# Designing a minibinder against a DUF3558 protein

The target was the DUF3558 domain-containing protein from Gordonia effusa.

Target sequence: MPSSENSQASASLMSRVNPGNDGTTYEPCDALSSEVASSLKVNIGSQEDAAAATGQTARGCRWKLTDNRRWIISQIVGNSTSLSDYKASQADLKWRTDIIANGRTVAISEVNAATCSAHVQSQRSTVSTIAQFGSPQAPPIDEICNRAIAFTKATIDKMPP

Starting binder sequence: MSEKRKKLIKEIKELIEEFKEDKDPKDQGEILKEILDRIYEAPEDENPELKEKIKDIVNELKENVSGDRLKDDIYAAFLFNQMEFLVELLEED

Computed backbone of the complex, before any changes:
Amino acid sequence: MPSSENSQASASLMSRVNPGNDGTTYEPCDALSSEVASSLKVNIGSQEDAAAATGQTARGCRWKLTDNRRWIISQIVGNSTSLSDYKASQADLKWRTDIIANGRTVAISEVNAATCSAHVQSQRSTVSTIAQFGSPQAPPIDEICNRAIAFTKATIDKMPP
Amino acid sequence: MSEKRKKLIKEIKELIEEFKEDKDPKDQGEILKEILDRIYEAPEDENPELKEKIKDIVNELKENVSGDRLKDDIYAAFLFNQMEFLVELLEED
Repeated sequence: MPSSENSQASASLMSRVNPGNDGTTYEPCDALSSEVASSLKVNIGSQEDAAAATGQTARGCRWKLTDNRRWIISQIVGNSTSLSDYKASQADLKWRTDIIANGRTVAISEVNAATCSAHVQSQRSTVSTIAQFGSPQAPPIDEICNRAIAFTKATIDKMPP
Repeated sequence: MSEKRKKLIKEIKELIEEFKEDKDPKDQGEILKEILDRIYEAPEDENPELKEKIKDIVNELKENVSGDRLKDDIYAAFLFNQMEFLVELLEED
């Protein structure tokens, strides 16, 4: 019996697994229970594919938040050689001091005044959680980073080391 | 909403569809610049402080749009999300 035909049909529409993102089995689009989504103020019904173009290799999802529609949180996965190599390739971003969550390094980058990302190595991939506020009157960057970190902490136990 | 703004939004949405179908990061970067140029031309009836902040955001994004940067899917997702927010803001105003 073919080992995967039913499970692949359901999951692959959301996961888009390919050679550029197959370094971890973690699935951002399956990571949130309704309870965790509620605690993070994530509108689970707003879930969309995070991939912007057909040529991108990353996979993941994005969500609006329930307390303000101007928030988007995205979590995406792509292969990397290591988190430290990824940080080096993006050295022109503003990197905060790493934090530790459940024994795992979480690297934090401020992409701009309204966007902050948290990154975790999972197997041979980087899992990146991007918090963005979509208005010129953005909250302080610390609040935006805290949203990315909170989402990361709530999902990190599902990310294979 | 003015007819000029309606035309700009329609052109932006068409360019977003071109962006989604293009597989070359250099072409994607040029399409993003064209989108940002049209957002920059937003109608004059916006709040002057808001208009200047939108211009600052557009200028920042244009400085960072490149084909090599767009090969980074994290950065591409950020840019796409930001463009959609700016379009929503233009539609609401």

All structures and binding effects described here were predicted by computation, not measured in a laboratory.

## Binder helix 5 and the target's strands

The first mutant combined L50D, E60D, A77R and E84W. In binder helix 3, L50 made no lasting target contact and E60 grazed target N112. In helix 5, A77 lay lightly against target residues including A50 and I76, while E84 formed a salt bridge with target R62. The mutant was predicted to bind much worse. R77 hydrogen-bonded to target Q56 and the A50 backbone, but W84 merely rested on R62. Losing the charge pair and crowding a small site probably outweighed the new bonds, and the starting design remained the parent sequence.

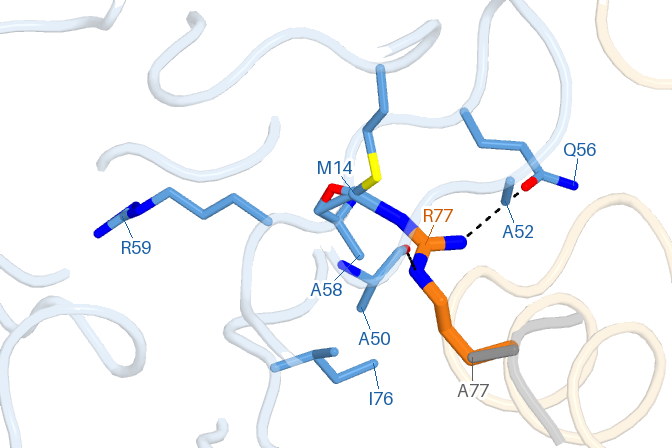
A77R near target A50, Q56, A58 and I76, with the old side chain gray, the new one orange and target residues blue. These views use one predicted model apiece and draw its polar contacts as dashes; the description keeps to bonds found in a majority of the models.

Next came R69Y, F85N and E92F. Binder R69, in helix 4, hydrogen-bonded to target Q90 and paired with target D92. F85 in helix 5 lay against target R70, I72 and G134, and the binder's loop residue E92 paired with R70. Together the edits were predicted to be deleterious. Y69 and F92 found no stable partners, and N85 kept only G134, suggesting a cost in both charge pairing and nonpolar contact.

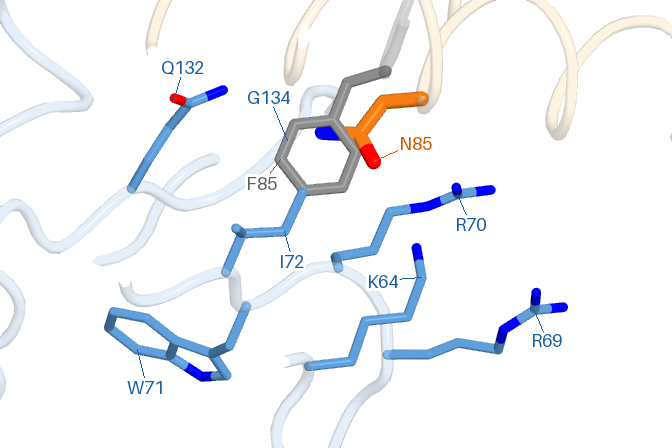
F85N beside target R70, I72 and G134.

Another mutant carried Q28L in helix 2 with D73Y, A76H and N81T in helix 5. Q28 and A76 only brushed target A53 and Q56, respectively. D73 hydrogen-bonded to target Q56, T57 and the A58 backbone, and N81 to target R62, S74 and Q132. Predicted binding was much worse. H76 gained a hydrogen bond to Q56, but Y73 and T81 offered only packing. Threonine was probably too short to reproduce asparagine's bonds across the target's strands.

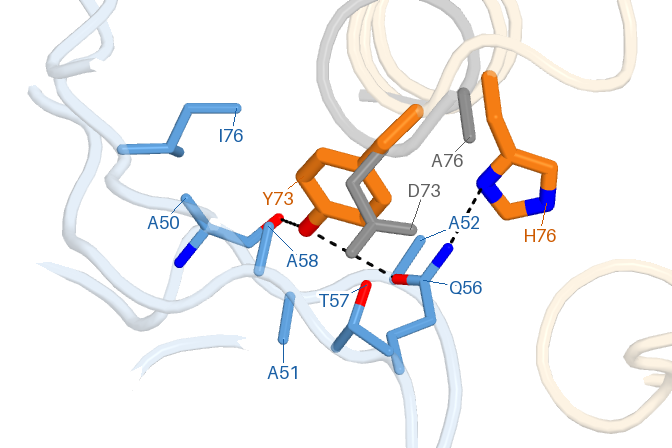
D73Y and A76H near target Q56, T57, A58 and I76.

## The regions around target A53 and G134

Q28K, E60V and Q82H altered residues that scarcely reached the target: Q28 near target A53, E60 near N112, and Q82, in helix 5, near Q132 and F133. This set was predicted to be beneficial, and the mutant became the parent sequence. K28 hydrogen-bonded to the A53 backbone and H82 to target T115, although binder K20 lost its backbone bonds to target T54. The new hydrogen bonds may have supplied the gain, but no edit was tested alone.

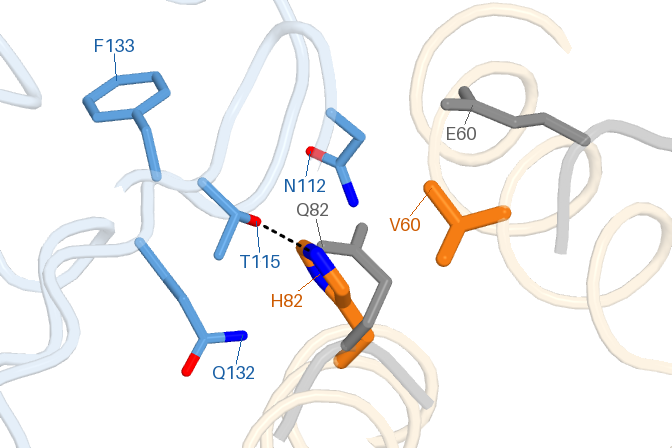
Q82H and E60V with target N112, T115, Q132 and F133.

K28L, D73N and L89M followed. In the parent sequence, K28 held the target's A53 backbone, D73 now rested on target T54 and A58, and L89 in helix 5 skimmed target R70 and S135. The mutant was predicted to bind worse. N73 hydrogen-bonded to target T57, but L28 disengaged and M89 stayed marginal. A leucine side chain cannot donate lysine's hydrogen bond, which plausibly contributed.

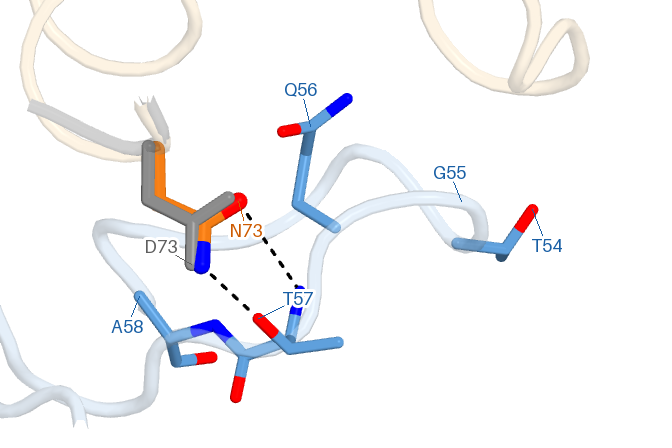
D73N alongside the target segment from T54 to A58.

D73P, H82F, F85M and L89Y all fell in helix 5. D73 contacted target T54 and A58, H82 bonded to target T115, F85 covered target R70, I72 and G134, and L89 was hardly engaged. The combination was predicted to bind better and was carried forward as the parent sequence. P73 preserved the T54 and A58 contacts, F82 settled on target Q132 and G134, and M85 kept I72 and G134. Y89 hydrogen-bonded to R70 and the backbone of target G134 and S135. Proline often suits the start of a helix, and the aromatic rings may have covered the target loop more fully, though their contributions could not be separated.

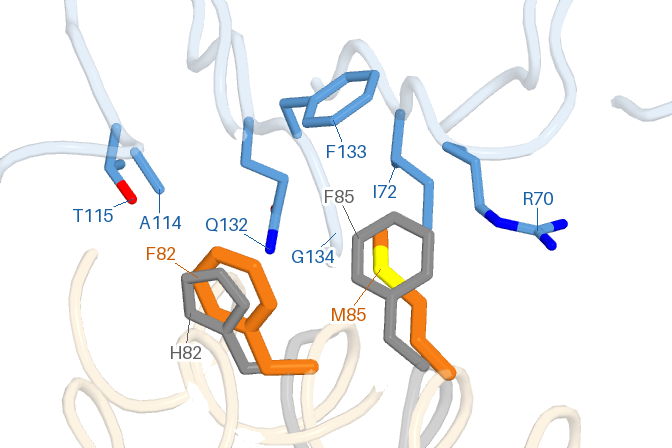
F85M and H82F near target I72, T115, Q132 and G134.

## Charged and polar side chains across the interface

The next edits were K20E, E52D, K53Q and E88V. K20 in helix 1 leaned on target A52. In helix 3, E52 grazed target P136 and K53 made a backbone hydrogen bond with target S135. E88 in helix 5 paired with the target's K64 and R69. The set was predicted to be strongly deleterious. E20 retained A52 and Q53 met P136, but V88 had no partner, and binder Y89 lost bonds to target R70 and G134. Removing an acid from beside this basic patch was a likely cost.

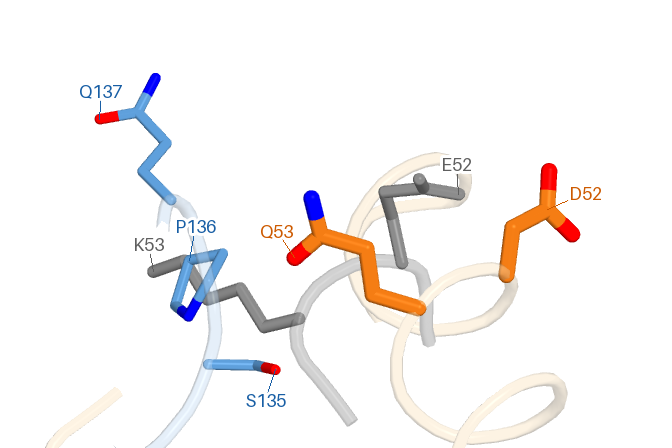
K53Q and E52D near target S135, P136 and Q137, with the old binder superimposed on the new pose.

K23Q, K53S, N81I and E84W were then tried together. The loop residue K23 touched target G55, K53 bonded to target S135, N81 linked target R62, S74 and Q132, and E84 paired with R62. This mutant was predicted to bind far worse. I81 still packed at its site but made no hydrogen bonds, W84 lost steady contact, and Q23 and S53 were marginal. As with the earlier edits at 81 and 84, nonpolar contact seemed a poor substitute for the polar network around R62.

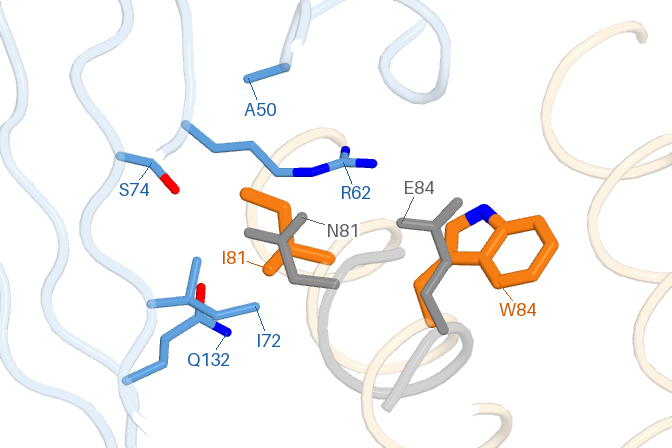
N81I and E84W facing target R62, I72, S74 and Q132.

K28P, K53Q and D93S changed the residues bonded to target A53 and S135, along with the binder's unengaged C-terminal residue. A large deleterious effect was predicted. P28 lost its contact, Q53 lay against target P136, and S93 remained free. Besides removing a hydrogen bond, proline may have disturbed helix 2.

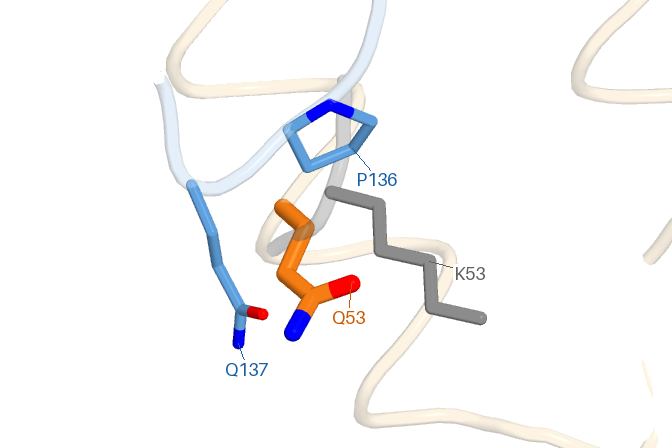
K53Q beside target P136 and Q137, with the old binder overlaid on the new pose.

In the mutant carrying F19Y, E52M, R69P and D93P, the main contacts at stake were those of F19, in helix 1, with target A53 and of binder R69 with target Q90 and D92. It was predicted to bind worse. Neither Y19 nor P69 held the target, while M52 and P93 added no firm contact. Loss of the arginine's salt bridge again offered a plausible explanation, although contacts around target T54 also rearranged.

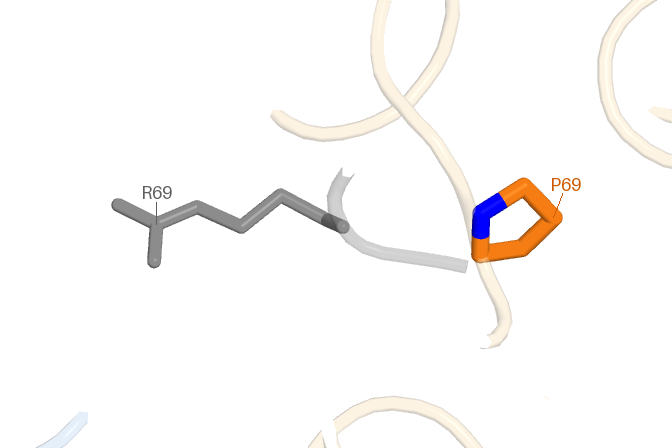
R69P in the binder, with the old binder aligned to the new pose.

## Packing near target T54 and V111

K20F, P73W and D93W placed aromatic rings where K20 had touched target A52, P73 had touched target T54 and A58, and D93 had been free. Binding was predicted to be much worse. W73 reached target A58, I76, G78, N79 and Y86, yet F20 and W93 found no partner, and binder K23, I57 and V60 lost contacts. A large ring at 73 may have shifted the binder, gaining local contact at the expense of the overall fit.

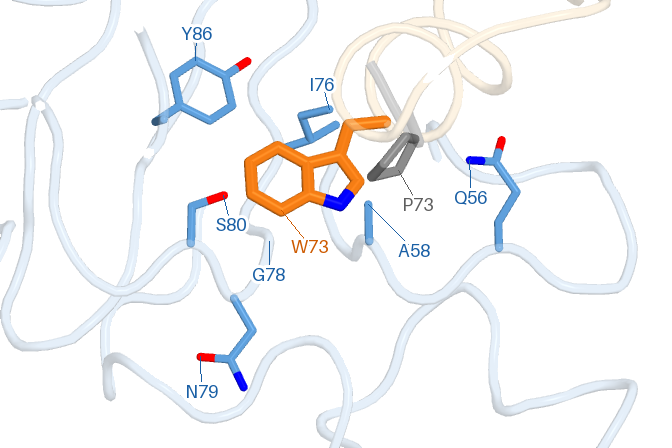
P73W among target A58, I76, G78, N79 and Y86.

K28M, A76I and F78W came next. K28 bonded to target A53 and A76 rested on target T54. F78 in helix 5 lay across target V111, T115 and I130, with a backbone hydrogen bond to Q132. These edits were predicted to be deleterious. I76 and W78 both broadened their packing, but M28 only grazed A53, and binder I57 left target G134. The missing lysine bond or the added bulk could have been responsible.

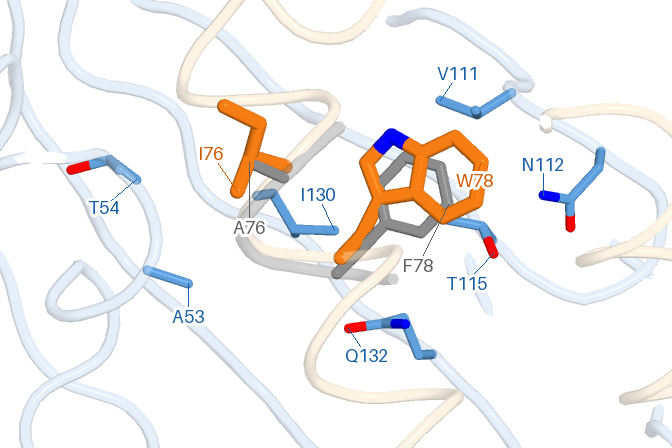
F78W and A76I with target A53, T54, V111, T115 and I130.

A further mutant combined R69W, F80M and E84D. Binder R69 engaged target Q90 and D92, F80 in helix 5 sat against target A53, and E84 paired with target R62. It was predicted to bind far worse than the parent sequence. W69 lost its partners and M80 only brushed R62. D84 kept the salt bridge but lay near target E48, so repulsion between acids may have added to the other losses.

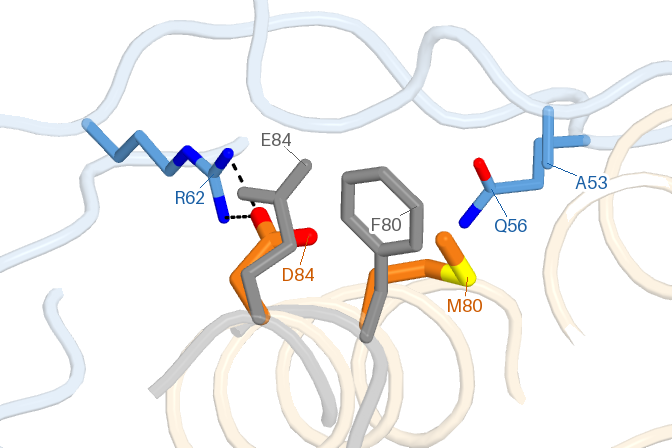
F80M and E84D near target A53, Q56 and R62.

I54W, R69Y and F80L involved the same arginine and phenylalanine, plus I54 in helix 3, which just reached target S135. The result was predicted to be strongly deleterious. W54 gained contact with target P136, but Y69 disengaged and L80 no longer covered target A53. Binder E84 was unchanged this time, suggesting that the losses at 69 and 80 mattered in themselves, although the tryptophan could also have done harm.

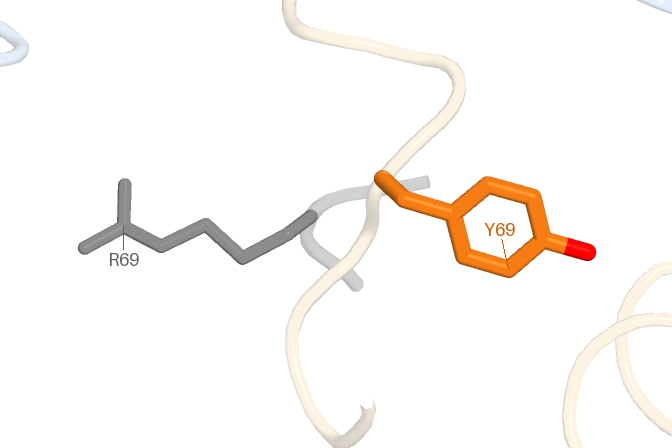
R69Y in the binder, with the old binder superimposed on the new pose.

The edits F19L, D56Q, F78Q and M85E spanned the interface. F19 contacted target A53, D56 in helix 3 skirted the target loop from S135 to A138, F78 covered target V111, T115 and I130, and M85 lay on target I72 and G134. The mutant was predicted to bind much worse. E85 formed salt bridges with target K64 and R70, but Q78 lost I130, and L19 and Q56 made no lasting contact. The new charge pairs apparently could not offset the lost aromatic packing.

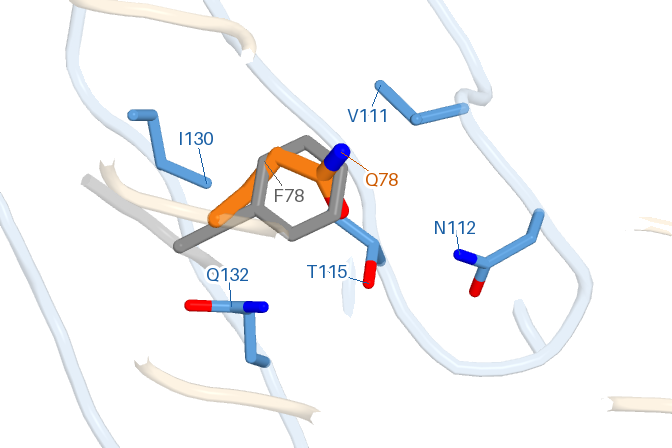
F78Q facing target V111, T115, I130 and Q132.

## Where the target's strands meet the G134 loop

Y75N, M85F and Y89R were all in helix 5. Y75 rested on target V111, M85 on target I72 and G134, and Y89 bonded to target R70, G134 and S135. The combination was predicted to be roughly neutral, and the parent sequence was retained. N75 left V111, while F85 added contact with R70. R89 kept the packing and the G134 backbone bond despite sharing R70's charge. These positions may have been tolerant, or gains and losses may have cancelled.

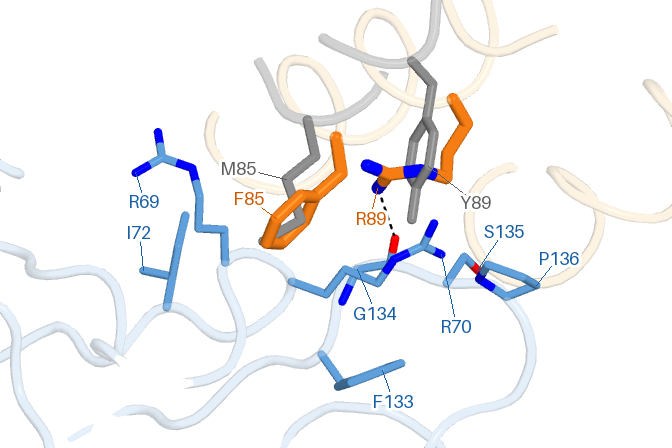
Y89R and M85F beside target R70, I72, G134 and S135.

K20F, D56V and Y75K replaced residues that touched target A52, skirted the target's S135 loop and rested on target V111, respectively. Predicted binding was worse. V56 packed against target S135 and Q137, but F20 only grazed target T54 and K75 had no steady partner. Since the previous mutant had lost the same V111 contact with little net effect, the contacts did not clearly explain this decline.

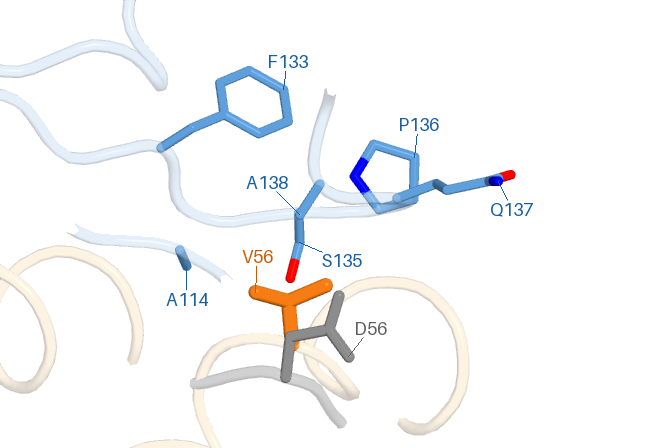
D56V near target S135, P136, Q137 and A138.

E52D, F80A, N81Y and F82Q were also combined. E52 was marginal, F80 touched target A53, N81 bonded to target R62, S74 and Q132, and F82 covered Q132 and target G134. The edits were predicted to be highly deleterious. Y81 retained packing without the hydrogen bonds, A80 lost contact, and Q82 scarcely reached Q132. Removing the polar network together with its flanking rings probably weakened the center of the interface.

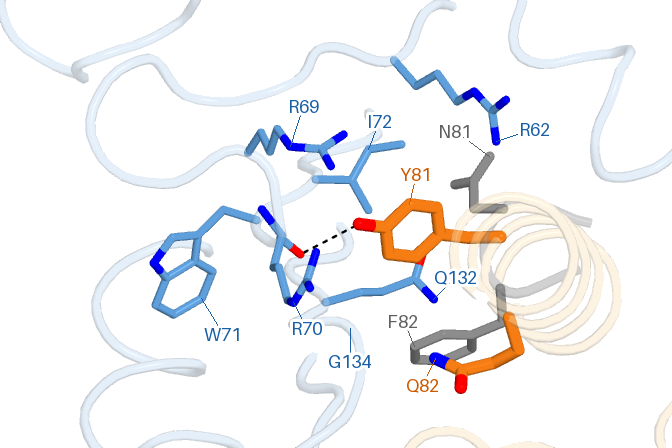
N81Y and F82Q with target R62, I72, Q132 and G134.

## The interface as a whole

The best design carried Q28K, E60V, D73P, Q82F (by way of histidine), F85M and L89Y. It was predicted to bind far better than the starting design, and its interface was modelled with confidence.

Final binder sequence: MSEKRKKLIKEIKELIEEFKEDKDPKDKGEILKEILDRIYEAPEDENPELKEKIKDIVNVLKENVSGDRLKDPIYAAFLFNFMEMLVEYLEED

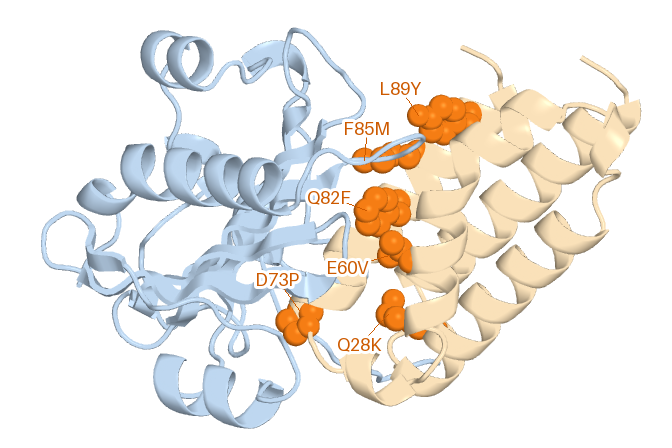
The final complex, with the target pale blue, the binder pale orange and side chains that differ from the start as orange spheres.

Because every mutant contained several edits, preferences at single positions remained inferences. The predictions favored an interface carried by binder helix 5, with asparagine at 81 bonding to target R62, S74 and Q132, and glutamates at 84 and 88 meeting target R62 and K64. Around these polar contacts they favored phenylalanine at 78 over target V111 and I130, at 80 against A53, and at 82 against Q132 and G134. A compact proline suited binder position 73. Methionine or phenylalanine served at 85, and tyrosine or arginine at 89 reached the target's G134 backbone.

Outside that helix, the predictions favored binder F19 and K28 beside target A53, and binder R69 beside target Q90 and D92. They disfavored large rings at 73, smaller replacements for the phenylalanines, and nonpolar or aromatic substitutes at 28, 69, 81, 84 and 88, even when the mutant gained contacts elsewhere.